Editing a minibinder against a RimI-like acetylase

The target is a ribosomal protein S18 acetylase RimI-like enzyme from Streptosporangiaceae.

Target sequence: MGCVEDTVNGGASVKVRAATVDDIPELVRLREILDRRMRADEGGYPVYDGWQEAYARSLRERMGAPDVAVFVIDRPDGDGLAACGMGFIYERFPGPVLPDGRFGYVLGMTTDPAYRRRGYGRAILEALLDWYRANGVRRVDLHATSDGEPLYRAFGFDAHYPALTWVDPAP

Starting binder: SLEEEFGLSPSQARALRRALALFPGNEDIRKQYLRAFRLANSASEAVREQAYRSVAYELRRAGASDAQTERLVREVRES

All structures and binding effects here come from a prediction model, so they are plausible guesses and not measurements.

What does p.Gln50Lys do in the binder's fourth helix? Predicted binding is essentially unchanged. Like glutamine, lysine lies against the target's Ala69, Phe71 and Trp131 and hydrogen-bonds to the backbone of Ala65 and Val68. It gains a bond to the Gly64 backbone but loses one to Trp131, while binder residues Arg53 and Ser54 each lose a bond. Gains and losses may cancel, and the starting design stays.

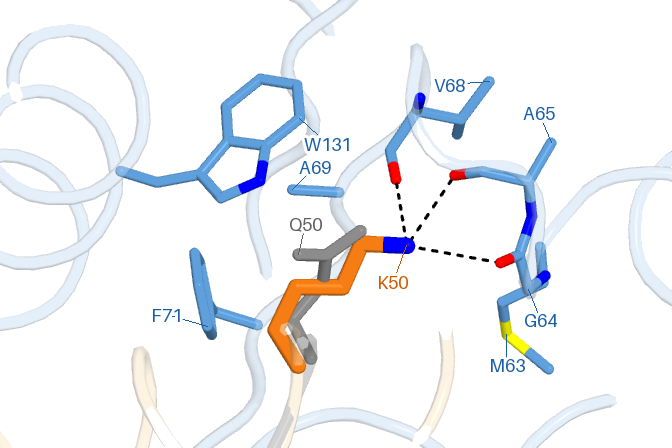
The p.Gln50Lys edit near target Gly64, Val68 and Trp131, with the old side chain gray, the new one orange and target residues blue. These views use one predicted model apiece and draw its polar contacts as dashes; only those that persist from model to model count as bonds in the text.

How does p.Arg53Gln, in the same helix, fare? Predicted affinity increases. Both side chains hydrogen-bond to the backbone of Ala19 in a target loop, so the contacts do not explain the gain. Perhaps the shorter, neutral glutamine makes that bond at less cost in flexibility. This becomes the best design so far.

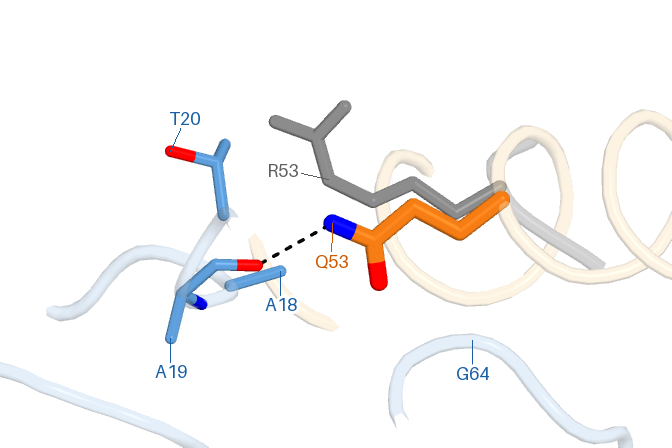
The p.Arg53Gln edit beside target Ala18, Ala19 and Thr20.

What follows from p.Ser54Arg, one position along? Predicted binding is sharply reduced. Serine sits against the target's Pro66 and hydrogen-bonds to the Gly64 backbone, whereas the arginine variant cannot be placed reliably on the target. Such a close approach to the loop probably leaves little room for a long side chain. Serine stays.

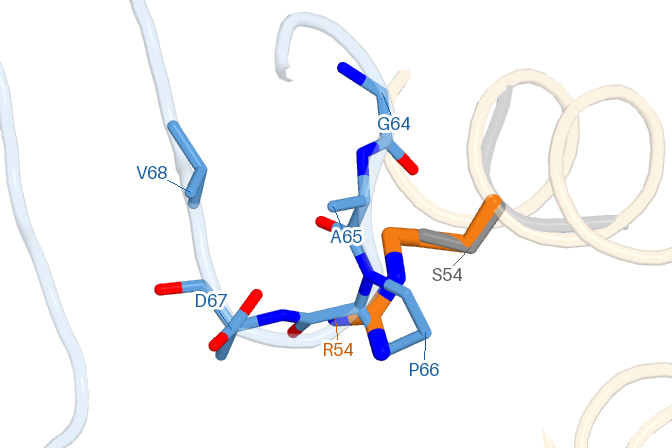
The p.Ser54Arg variant laid onto the earlier design's pose, beside target Gly64 to Val68.

What about p.Leu34Val/p.Gln50Lys? The pair gives a better predicted binder. Position 34, in the third helix, has no steady target contact before or after. Lys50 again trades away the Trp131 hydrogen bond, and now bonds to the backbone of target Met63, Gly64, Ala65 and Val68; its amine suits a cluster of carbonyl oxygens. On the binder, Arg35 gains contact with target Asn135, and Ser54 loses its side-chain bond to Gly64. Lysine alone was neutral in an earlier background, so neither edit can take the credit. Both are carried forward.

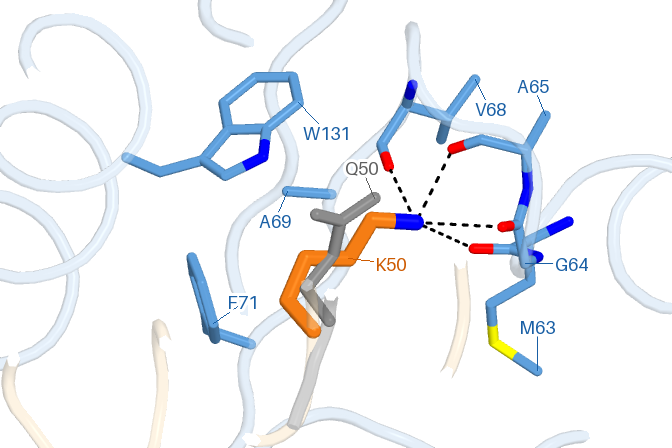
The p.Gln50Lys edit among target Met63, Gly64, Ala65, Val68 and Trp131.

How does the design respond to p.Arg35Leu in the third helix? Predicted binding is improved. Arginine hydrogen-bonds to the backbone of Ala134 and touches Asn135, both in a target helix, while leucine only grazes them. The contacts do not account for the gain, though leucine may suit the binder's own helix. The edit joins the best design so far.

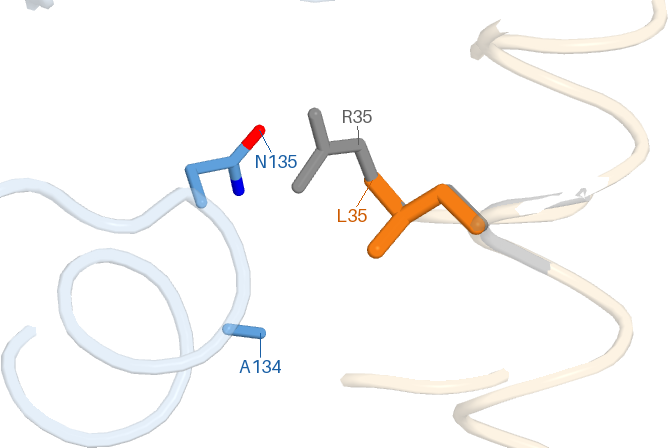
The p.Arg35Leu edit beside target Ala134 and Asn135.

What happens with p.Ser54Val/p.Tyr57Leu in the fourth helix? Predicted affinity decreases steeply. Valine still touches the target's Pro66, but where tyrosine covered Gly64, Ala65 and Pro66, leucine reaches only Ala65. The binder's Gln32 also loses Pro66, and Lys50 loses its Gly64 bond and Trp131 contact. The fit around the loop seems to loosen, though this trial cannot divide the blame. Neither edit is kept.

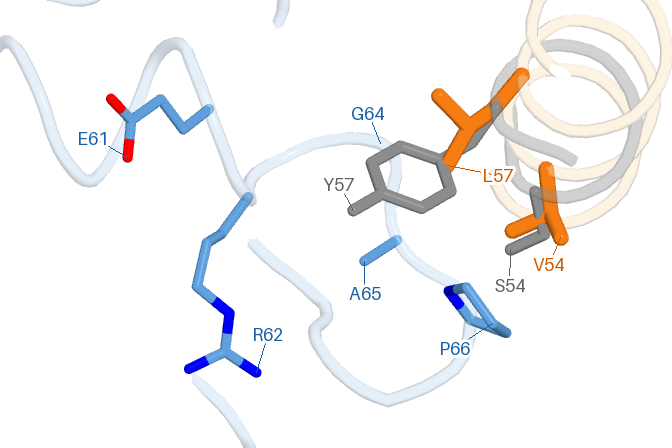
The p.Ser54Val/p.Tyr57Leu edits beside target Gly64, Ala65 and Pro66.

And p.Ser54Leu/p.Tyr57Met, at the same positions? This is a far poorer predicted binder. The serine and tyrosine both met the target's Pro66, but their replacements yield no dependable model of the complex. Crowding at 54, loss of the ring at 57, or both could be responsible, and the pair is dropped.

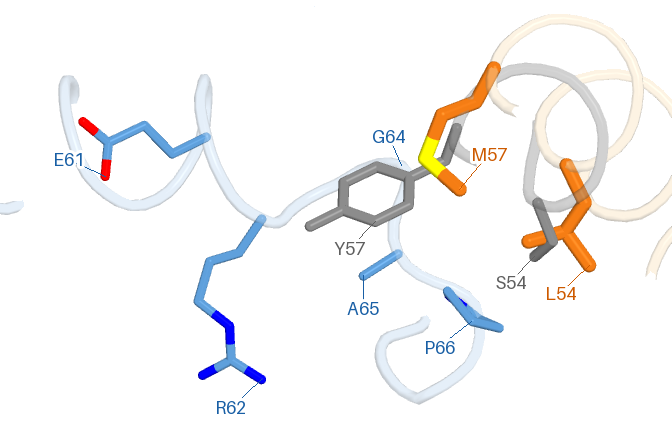
The p.Ser54Leu/p.Tyr57Met edits by the target stretch from Glu61 to Pro66.

What is the effect of p.Val47Tyr, earlier in the fourth helix? It is predicted to be strongly deleterious. Valine nestles against Asp130 and Trp131 on the target helix, and tyrosine retains only Asp130. The large ring probably cannot settle where a compact nonpolar group meets the tryptophan. Valine remains.

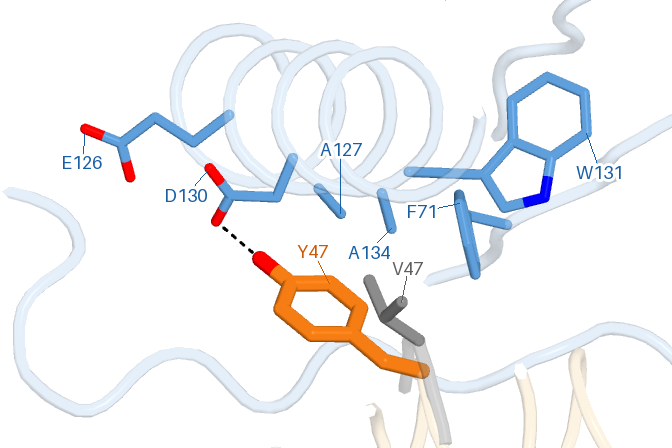
The p.Val47Tyr edit near target Asp130 and Trp131.

Where does p.Lys50Pro lead? Predicted binding is greatly reduced. Proline touches the target's Ala18, Phe71 and Trp131, but all of lysine's backbone hydrogen bonds disappear, along with its Ala69 contact. Binder Ala46 loses target Arg17, and new contacts from binder Glu49 and Ser54 do not compensate. Proline has no hydrogen-bond donor and may also distort the helix. Lysine is retained.

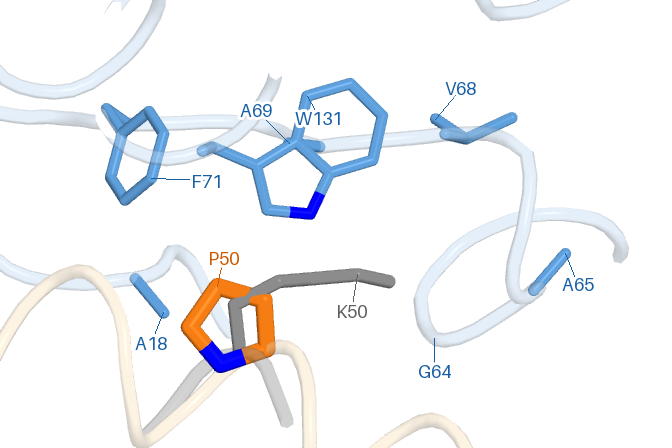
The p.Lys50Pro edit among target Ala18, Val68, Phe71 and Trp131.

How does p.Tyr57Val turn out? The predicted effect is negative. Valine touches the same target residues as tyrosine, Gly64, Ala65 and Pro66, and binder Leu35 gains contact with target Ala134. The contact partners therefore leave the loss unexplained, but a broad ring plausibly covers the loop more fully. The edit is set aside.

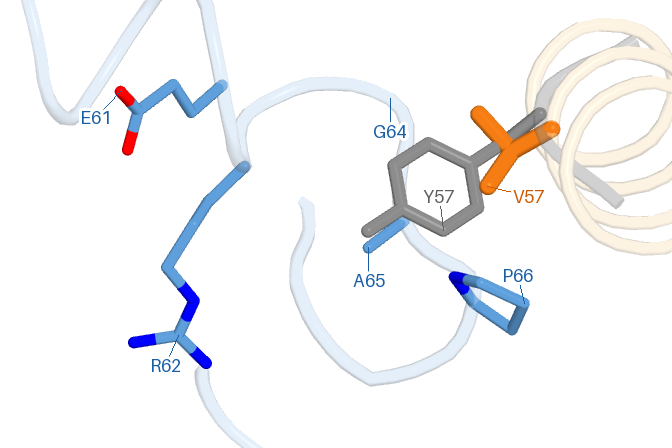
The p.Tyr57Val edit beside target Gly64, Ala65 and Pro66.

What comes of p.Glu45Asp in the fourth helix? It is predicted to be neutral. Glutamate only brushes the target's Lys15, and the shorter aspartate makes no lasting contact. There seems to be little to lose at this edge of the interface, and the best design so far stands.

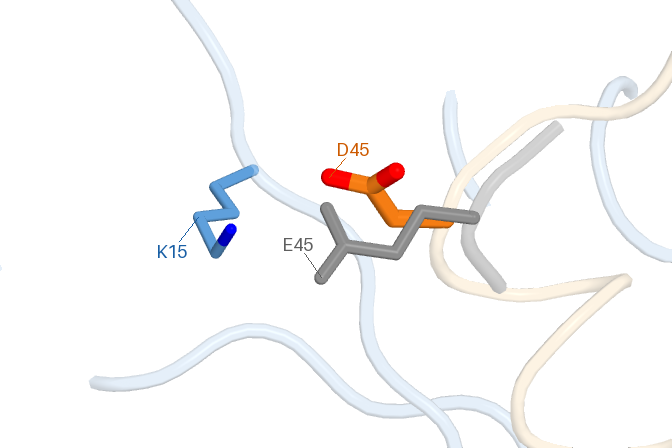
The p.Glu45Asp edit near target Lys15.

What does p.Ala46Val/p.Tyr57Glu do along that helix? Predicted affinity falls a long way. Valine keeps alanine's contacts with the target's Val16, Arg17 and Phe71. Glutamate keeps Gly64 and Ala65 but loses Pro66, while binder Gln53 gains contact with Gly64. A carboxylate seems a poor cover for this largely nonpolar stretch, but extra bulk at 46 could also contribute. Both edits are discarded.

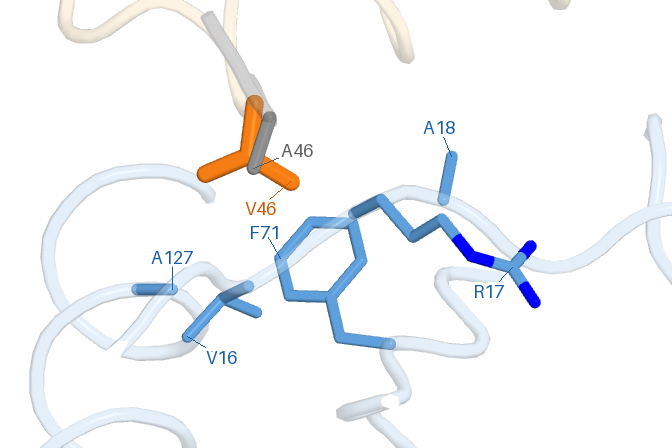
The p.Ala46Val edit beside target Val16, Arg17 and Phe71.

How does p.Tyr57Leu fare by itself? Predicted binding is much reduced. Leucine reaches the target's Gly64 and Ala65 but misses Pro66, so this edit can do heavy damage without any change at 54. Aromatic rings stack well against proline, which may explain why tyrosine outperforms both leucine and valine, and why valine, still touching Pro66, costs less. Tyrosine stays.

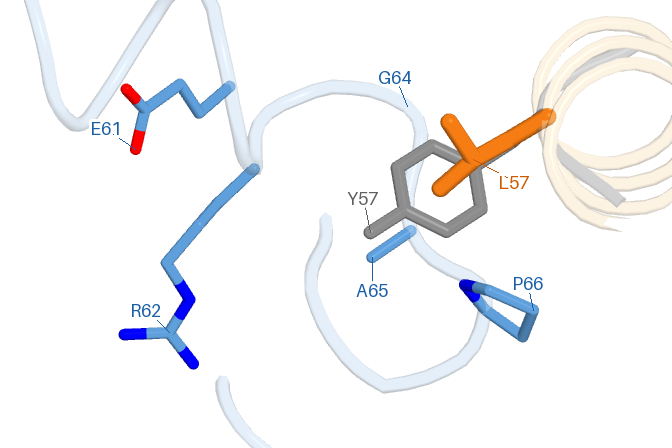
The p.Tyr57Leu edit beside target Gly64, Ala65 and Pro66.

What about p.Ser54Asp? It makes a poorer predicted binder. Aspartate preserves serine's contact with the target's Pro66, but binder Lys50 loses its bond to the Gly64 backbone. A larger, negatively charged group may sit badly near the loop's carbonyls. As with the other replacements at 54, the variant is not kept.

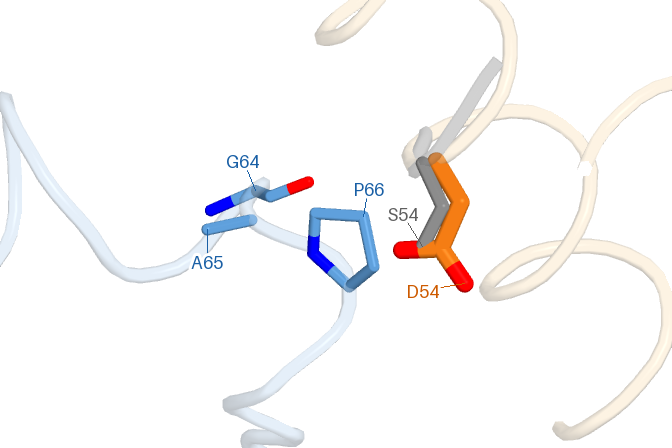
The p.Ser54Asp edit beside target Gly64, Ala65 and Pro66.

What happens with p.Val47Lys? The predicted effect is strongly negative. Valine's contacts with the target's Asp130 and Trp131 give way to a complex with no trustworthy placement. Although lysine could in principle pair with aspartate, this result and the tyrosine one suggest that the site needs a compact nonpolar group. Valine is retained.

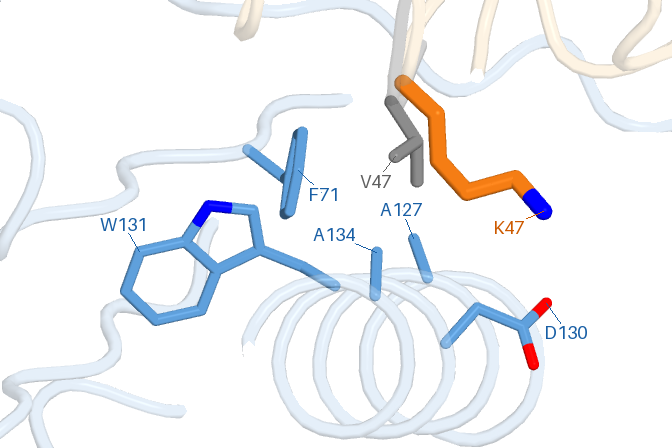
The p.Val47Lys edit near target Asp130 and Trp131.

How does p.Glu49Ile, in the fourth helix, compare? Predicted binding is about the same. A hydrogen bond to the backbone of target Ala18 becomes a nonpolar contact with that residue. Binder Leu35 gains target Ala134, while binder Val47 loses target Asp130. Position 49 appears to accept either chemistry, and the edit is not adopted.

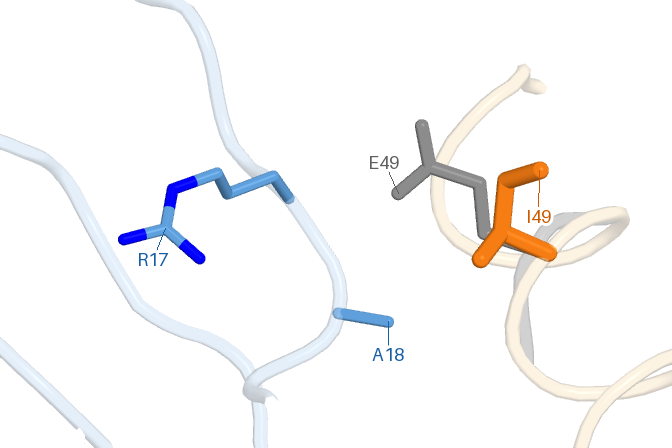
The p.Glu49Ile edit beside target Arg17 and Ala18.

What is the result of p.Leu39Asn/p.Val47Ile, in the third and fourth helices? Together they are predicted to be neutral. Asparagine only skims the target's Ala134, where leucine rested, while isoleucine keeps Asp130 and Trp131 and adds Phe71. Both may be harmless, or a gain may offset a loss. Neither is carried forward.

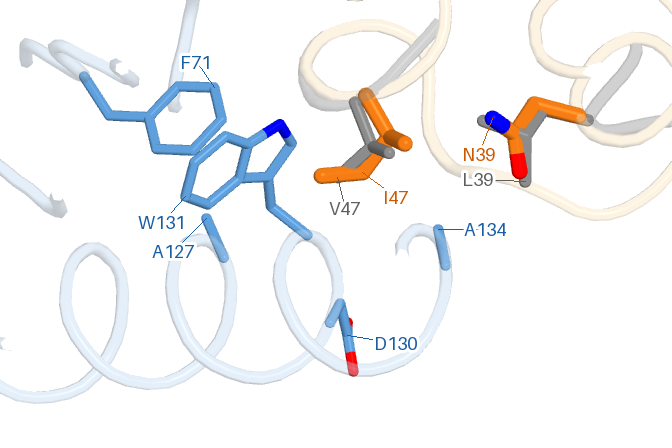
The p.Leu39Asn/p.Val47Ile edits near target Phe71, Asp130, Trp131 and Ala134.

The best design overall carries p.Leu34Val/p.Arg35Leu/p.Gln50Lys/p.Arg53Gln. It is a far better predicted binder than the start, with a confidently modelled interface.

Final binder: SLEEEFGLSPSQARALRRALALFPGNEDIRKQYVLAFRLANSASEAVREKAYQSVAYELRRAGASDAQTERLVREVRES

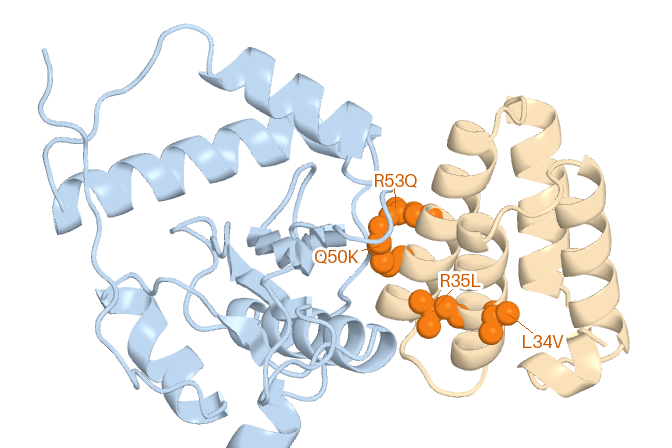
The whole final complex, with the target pale blue, the binder pale orange and side chains that differ from the start as orange spheres.

The predictions favor an interface carried by the binder's fourth helix. Position 50 suits a long hydrogen-bond donor, lysine or glutamine, that lies along the target's Phe71 and Trp131 and reaches the backbone around Ala65 and Val68. Position 47 wants a compact branched nonpolar residue against Trp131. At the target's Gly64 to Pro66 loop, the favored pair is a small serine at 54 and an aromatic tyrosine at 57, with binder Gln32 and Glu58 also touching Pro66.

Toward the edges, binder Ala46 meets target Val16, Arg17 and Phe71, and binder Leu39 meets target Ala134. Glutamine at 53 and leucine at 35 are each favored over arginine, while 45 and 49 tolerate the changes tried. The predictions argue against proline at 50, a large ring or a charge at 47, larger or charged residues at 54, and giving up the ring at 57.